The target is a bacterial esterase.

Target sequence: MGKRLAEPVSSERARELRVVGKYRVLFGDCDPMRVMYYGNYFRLFEVGRAELFRQHGHAFVHYIAQGLYLAVIEAQCRYLRPALYDDELEILAGFSEMSGARLRIDYLVRKSGGERVATGFTWHAVVNEQGRPVRLPQELRALLRHLLPASVAEGEDASD

Starting binder sequence: GDEVLFQNEDLRLIRLEKSPGELNEYLFAITKREPPVTEAQFNAAGEYLAENYFVELLDIYGRLFLFVESEEEVPEAELKRDYDRVLAIIQ

Computed backbone of the complex, before any changes:
């Protein structure tokens, strides 16, 4: 029962994600190989996550005001192609899975022409101010039931 | 809000505040430090609880929790038996 290895973002799943933000690669984002430093992709995922919440309800600060937090407990990034200084990137994101006190968000970073640069996910534990697990608020759970992908929606709590 | 139902130095069982139309939720917070609860013990506790509930095992920066959901309110006597059993497993 313990922690299972999370499934990577599949190519088919990546096609289902939607653009939620854009980012122009800065000089300071790049490493000595003249490509975007690999660690910066997690920052881009954060941009996508923040915009995902803003565009599908409330900016996440709204939930923080209610004492709700998302602690990242696992993150993965796969690096498909380099991004270069001054590239315009699209950040795609979508809610992937929700169960009990956990939430998964999937990401795709691509160049504005469609070329995929990176895919990844974050798993979050839903916690209160004391860091204890809590359930997502009912309003957010109701919203998420309509945003989760069809393959996940086939579970008992799924509704199309 | 939340209510601590049972606790000692090693394990706390919390009933989470319930909103209308929501599942009944309980949190087993493992507080035992020495010796640390092993992965096998944590999994065994989860397997025990999963016989009757939906259970999610959570490791949040080393803090171990068993998040439990039930469609019906679980009688306190039954929760006490579950608490005692989980406590025995993690000893």
């Amino acid at each position: 029962m313990g922690k299972r290895l999370a499934e990577p973002v599949s190519s088919e799943r990546a096609r289902e994600l939607r653009v939620v933000g854009k980012y122009r690669v800065l000089f300071g984002d790049c490493d000595p190989m003249r490509v975007m430093y690999y660690g910066n992709y997690f920052r881009l995922f954060e941009v996508g996550r923040a915009e995902l919440f803003r565009q599908h309800g409330h900016a996440f600060v709204h939930y923080i005001a209610q004492g709700l937090y998302l602690a990242v407990i696992e993150a993965q990034c796969r690096y498909l192609r380099p991004a270069l200084y001054d590239d315009e990137l699209e950040i795609l994101a979508g809610f992937s899975e929700m169960s009990g006190a956990r939430l998964r968000i999937d990401y795709l970073v691509r160049k504005s022409g469609g070329e995929r640069v990176a895919t990844g996910f974050t798993w979050h534990a839903v916690v209160n101010e004391q860091g204890r697990p809590v359930r997502l608020p009912q309003e957010l759970r109701a919203l998420l039931r309509h945003l989760l992908p069809a393959s996940v929606a086939e579970g008992e709590d799924a509704s199309d | 809000g939340d209510e601590v139902l049972f606790q000692n130095e090693d394990l706390r069982l919390i009933r989470l505040e319930k909103s209308p139309g929501e599942l009944n939720e309980y949190l087993f917070a493992i507080t035992k430090r020495e010796p640390p609860v092993t992965e096998a013990q944590f999994n065994a506790a989860g397997e025990y609880l999963a016989e009757n509930y939906f259970v999610e095992l959570l490791d949040i920066y080393g803090r171990l929790f068993l998040f439990v959901e039930s469609e019906e309110e679980v009688p306190e006597a039954e929760l006490k038996r579950d608490y005692d059993r989980v406590l025995a497993i993690i000893q």

All structures here are models, and the effects on binding are estimates drawn from them, untested by experiment.

What does E25->V do on the binder's third strand?

Result: The mutant comes out ahead of the starting design in the prediction. The binder's E25 lies against the target's R135 and forms a salt bridge with it. Valine gives up the charge pairing but keeps the packing, so nonpolar contact may be enough here, perhaps helped by valine's preference for strands. This mutant becomes the reference, the design that further substitutions are made on and compared with.

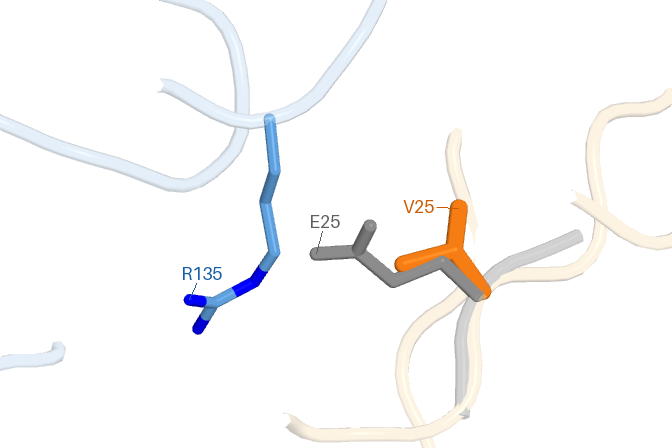
E25->V beside target R135, with the old side chain in gray, the new one in orange and the target in blue. Here and below, any dashes link polar atoms that lie close in one sampled model; the text counts only contacts that most of the models share.

How does I14->Q fare on the binder's second strand?

Result: Predicted affinity stays about the same. Isoleucine rests against the target's R132, while glutamine only grazes it. Elsewhere, binder D2 loses its salt bridge to that arginine and binder E17 gains a backbone hydrogen bond to target R135, so losses and gains may cancel. The reference keeps I14.

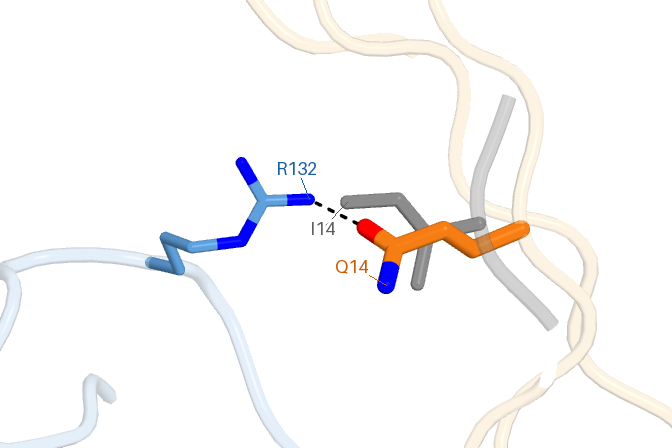
I14->Q next to target R132.

What happens with I14->Y + R63->A, on the binder's second and fifth strands?

Result: The modelled interface improves. Tyrosine keeps position 14 against the target's R132, and an aromatic ring generally suits arginine's flat, charged end. Alanine drops the hydrogen bonds that R63 makes to the target backbone at Q130 and G131, which suggests they are dispensable. Binder L16 also picks up contact with target V134. Neither substitution is tested alone, so the credit cannot be assigned, and both enter the reference.

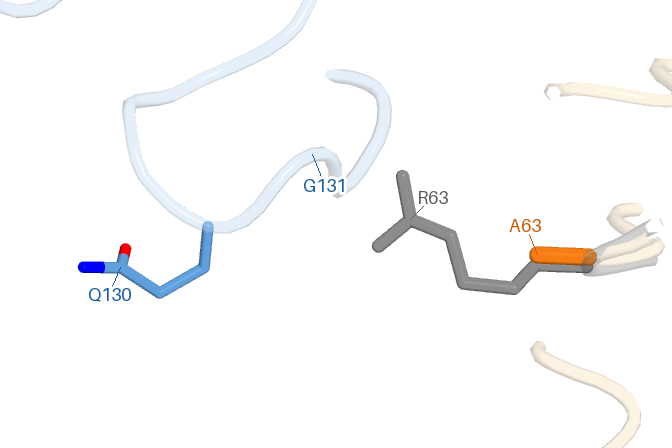
R63->A with target Q130 and G131.

What is the effect of P20->Y in a binder loop?

Result: It is predicted to diminish binding. Both proline and tyrosine merely brush the target's Q138, so the larger ring adds little. Nearby, binder E17 loses its backbone hydrogen bond to target R135, and binder E22 stops packing against that residue. Proline's rigidity may help hold this loop in shape, and P20 stays.

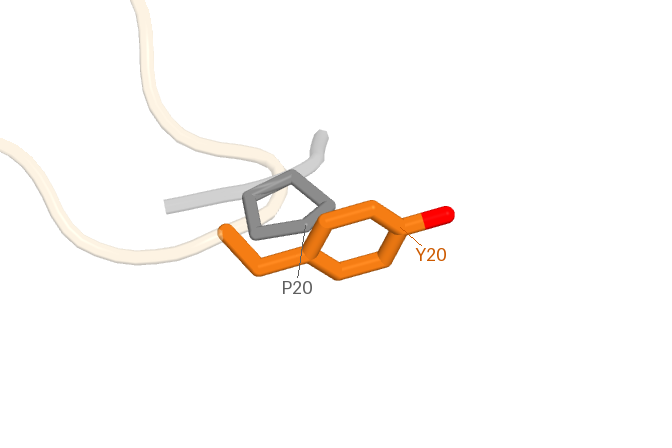
P20->Y, with no target residue near enough to be drawn.

How about E22->S + F54->N, in the same loop and on the binder's fourth strand?

Result: The prediction is essentially level with the reference. Serine replaces glutamate's salt bridge and packing at the target's R135 with a hydrogen bond, which may be an adequate stand-in. Binder position 54 makes no lasting contact with the target as either residue. Neither substitution is kept.

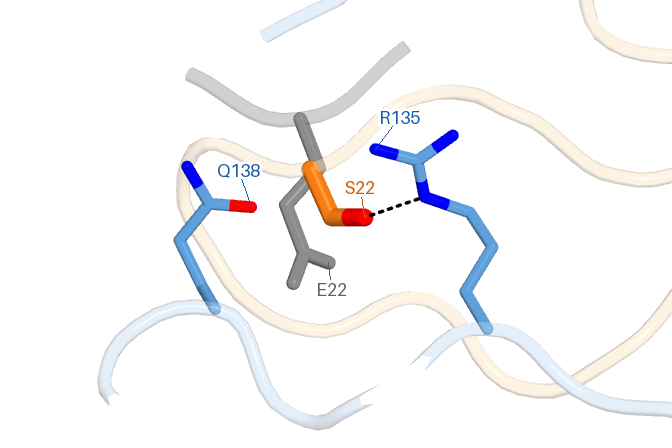
E22->S near target R135 and Q138.

What comes of E69->D on the binder's fifth strand?

Result: Predicted affinity falls. Glutamate only just reaches the target's G100, and the shorter aspartate has no stable contact. Binder E56 also loses its hydrogen bond to the backbone of target A101, but so faint a contact at position 69 does not readily explain the decline. E69 remains.

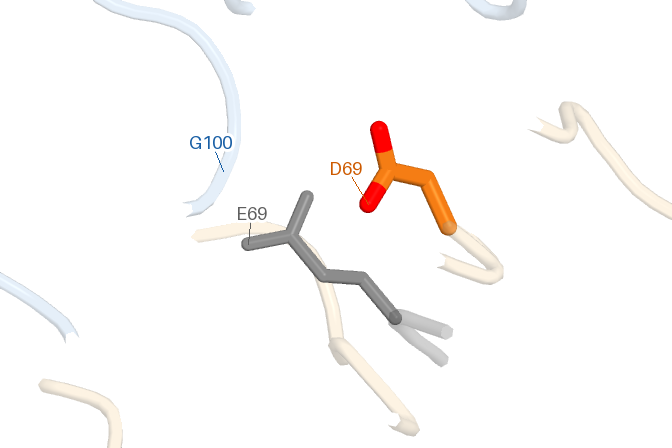
E69->D alongside target G100.

Where does Y14->R + D59->E, on the second and fourth strands, leave the binder?

Result: The modelled interaction gets much weaker. The new arginine still lies against the target's R132, bringing like charges together, whereas binder position 59 only skims target I73 before and after. Repulsion is the likeliest cause, and it fits the tolerance of uncharged isoleucine, glutamine and tyrosine at position 14, though a role for D59->E cannot be excluded. The pair is dropped.

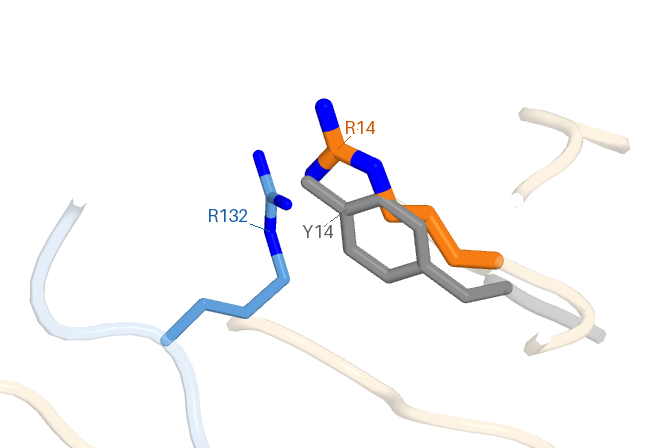
Y14->R beside target R132.

What follows from E17->D + V68->I, in a binder loop and on the fifth strand?

Result: This mutant comes out behind in the prediction. Aspartate keeps the backbone hydrogen bond to the target's R135 and adds a hydrogen bond to its Q138 and a salt bridge to its R141. Position 68 has no steady hold on the target either way. Meanwhile, binder L16 leaves target V134, and binder L23 loses its backbone hydrogen bond to R135. The new polar contacts may come at the expense of the loop's fit, although the two substitutions cannot be separated. The reference stands.

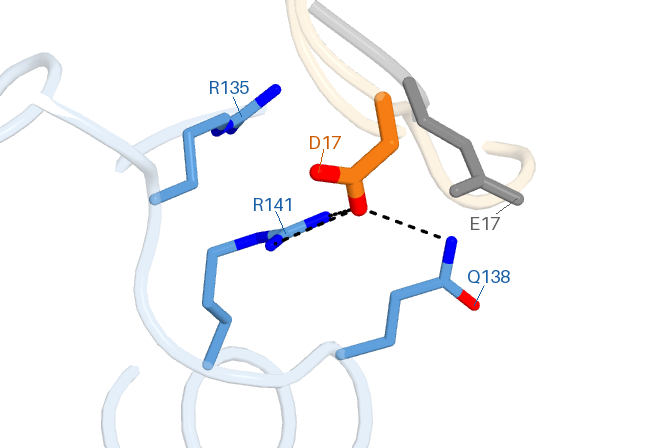
E17->D with target R135, Q138 and R141, the old binder superimposed on the new pose.

What does the charge reversal E22->K do in that binder loop?

Result: The modelled interface deteriorates. Glutamate packs against the target's R135 and pairs with its charge, while lysine finds no consistent partner. Given the level outcome of the serine mutant, the position seems to want a hydrogen bond acceptor for the arginine. Charged lysine cannot fill that role and would tend to be repelled. E22 is retained.

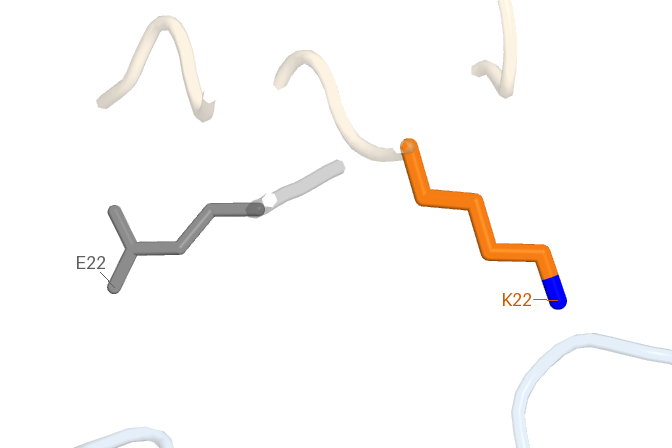
E22->K, with the old binder superimposed on the new pose and no target residue close enough to draw.

How does the binder respond to E56->D on its fourth strand?

Result: Predicted binding hardly changes. Glutamate hydrogen bonds to the target's S99 and A101 backbone, and both packs against and forms a salt bridge with its R102. Aspartate loses those hydrogen bonds but keeps the R102 contacts, and binder L57 adds a backbone hydrogen bond to the same arginine. This hints that R102 is the partner that matters most. The reference keeps E56.

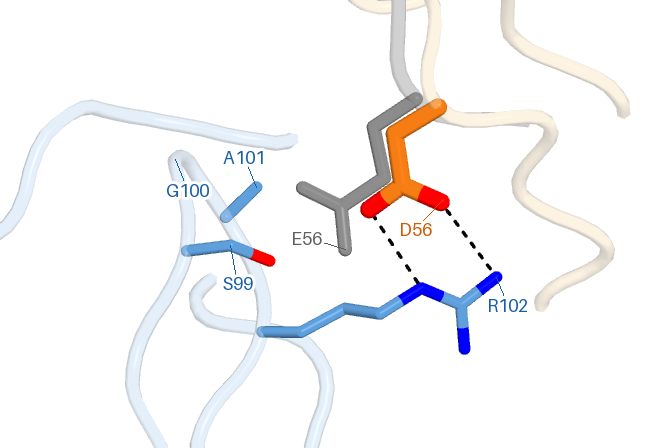
E56->D among target S99, G100, A101 and R102.

What about L58->R, further along the same binder strand?

Result: Predicted affinity falls sharply. Leucine nestles against the target's A101, R102 and P133. With arginine, the binder cannot be placed reliably on the target, so its new contacts are unknown. A long, positive side chain probably fits poorly on a largely nonpolar patch bordered by another arginine. The substitution is discarded.

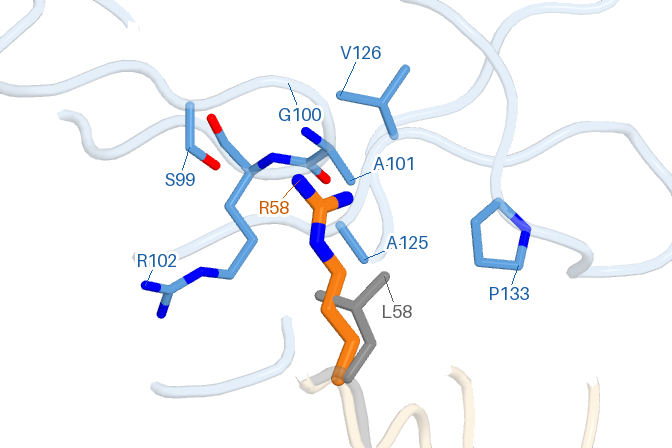
L58->R overlaid on the reference pose, with target residues including A101, R102, A125 and P133.

And what does L58->K do at that position?

Result: The mutant lands far behind the reference in the prediction. Again no trustworthy binding arrangement emerges to compare with leucine's packing against target A101, R102 and P133. Lysine is slimmer than arginine, so the shared outcome points to positive charge in a packed site as the likely problem. L58 stays.

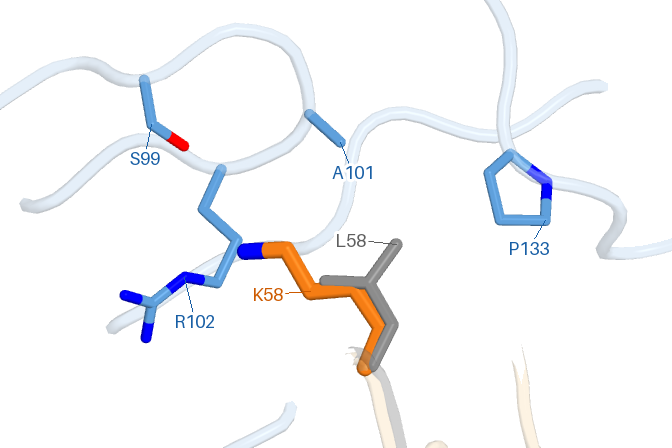
L58->K overlaid on the reference pose, with target S99, A101, R102 and P133.

How does E56->N play out on the binder's fourth strand?

Result: It is predicted to diminish binding greatly. Asparagine makes only glancing contact with the target's S99 and G100, and both the hydrogen bonds and the hold on its R102 disappear. Aspartate is nearly the same size and is tolerated, so negative charge appears to matter more here than length. The reference is unchanged.

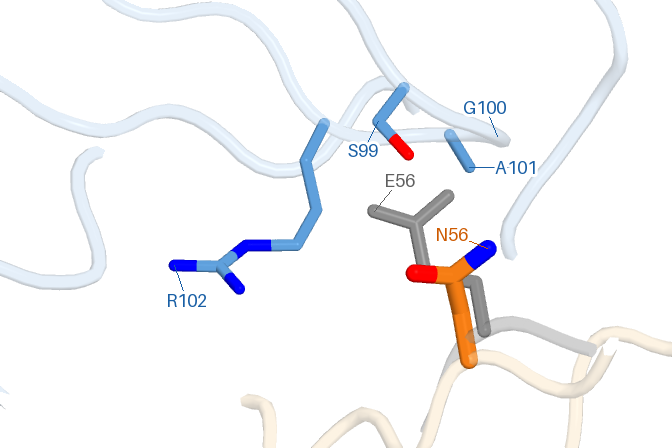
E56->N with target S99, G100, A101 and R102.

What is the outcome of F65->E on the binder's fifth strand?

Result: The modelled interface deteriorates badly. Phenylalanine covers the target's R132 and P133, whereas glutamate touches only the proline and forms no salt bridge with the arginine. A nearby positive charge does not guarantee a place for an acid, and this spot seems to call for a broad nonpolar face. F65 is kept.

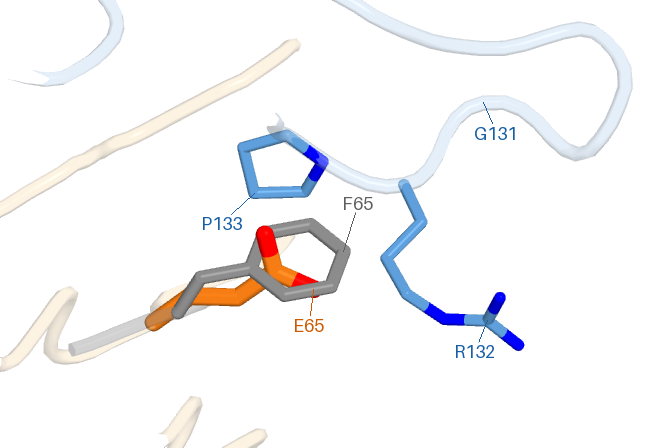
F65->E near target G131, R132 and P133.

What do we get from L27->F + N43->D, on the binder's third strand and first helix?

Result: The modelled interaction becomes far weaker. Phenylalanine contacts the target's R132 and P133 just as leucine does, and aspartate loses only a marginal touch on target M1. These direct contacts do not explain so large a drop. The ring may crowd the interface, which would fit the loss of binder E17's backbone hydrogen bond to target R135, but either substitution could be responsible. Neither goes forward.

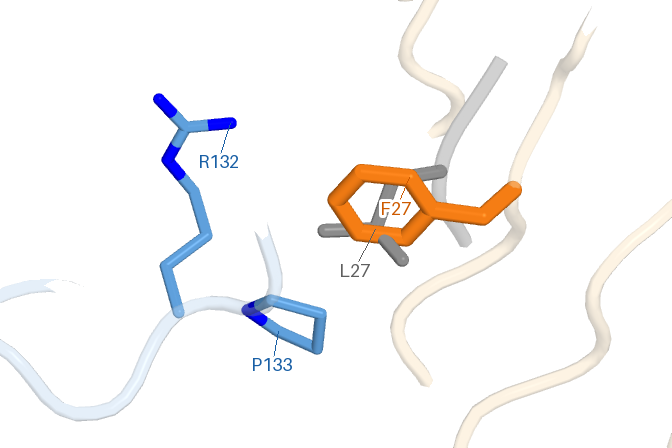
L27->F beside target R132 and P133.

How does F67->W fare on the binder's fifth strand?

Result: Predicted affinity rises. Phenylalanine sits against the target's G100, A101 and P133, and tryptophan keeps those contacts while extending to its V134 and R135. Binder L16 also gains contact with R135, though binder L58 loses touch with A101. The larger ring seems to span the two target loops more fully, with the small glycine and alanine leaving it room. W67 joins the reference.

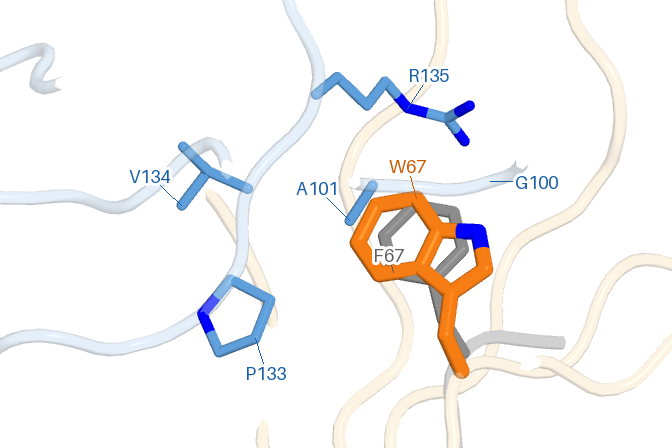
F67->W with target G100, A101, P133, V134 and R135.

What happens with S19->D in a binder loop?

Result: The mutant and the reference are about even in the prediction. Aspartate settles against the target's Q138, which serine scarcely reaches, but binder L16 and E22 stop packing against target R135. The exchange appears to bring no net benefit, and S19 stays.

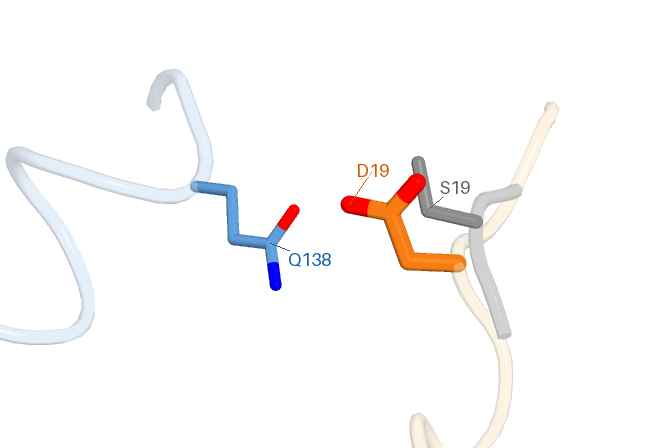
S19->D next to target Q138.

The best design overall carries I14->Y + E25->V + R63->A + F67->W. It comes out far ahead of the starting binder in the prediction, and its interface is modelled with confidence.

Final binder sequence: GDEVLFQNEDLRLYRLEKSPGELNVYLFAITKREPPVTEAQFNAAGEYLAENYFVELLDIYGALFLWVESEEEVPEAELKRDYDRVLAIIQ

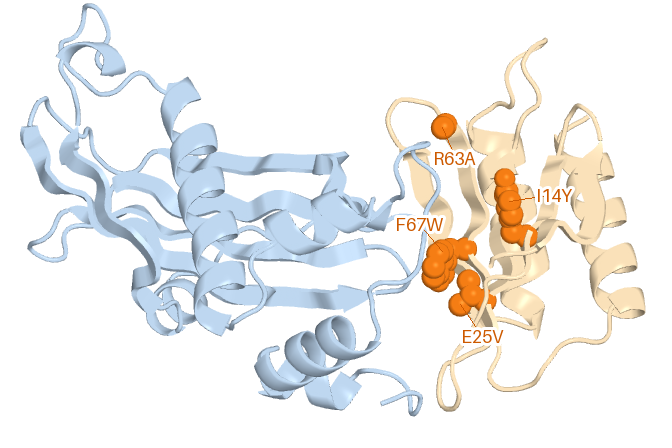
The whole final complex, with the target in pale blue, the binder in pale orange and the side chains that differ from the start as orange spheres.

For this target, the predictions favor a binder sheet that lays nonpolar and aromatic side chains over the target loop from R132 to R135. Binder L27, L58, I60, F65 and W67 gather around target P133, with tryptophan preferred to phenylalanine at position 67. At the edges, they favor valine over glutamate at binder position 25, against target R135, and an uncharged residue such as tyrosine at position 14, against target R132. Binder position 63 can be as small as alanine, at least alongside Y14.

The clearest polar preference is an acid at binder position 56, either glutamate or aspartate, to pair with target R102. The models also favor a hydrogen bond acceptor at binder position 22, and a loop that retains P20 and lets the backbone of E17 and L23 meet target R135.

The changes to avoid, by these predictions, are positive charge at binder positions 22, 58 and probably 14, all of which face target arginines, along with a neutral amide at 56, glutamate at 65 and aspartate at 69. Extra bulk at position 27 is suspect, though untested alone. Added contacts out toward target Q138 and R141 bring no predicted gain in these mutants, where they come with lost contacts at target V134 or R135.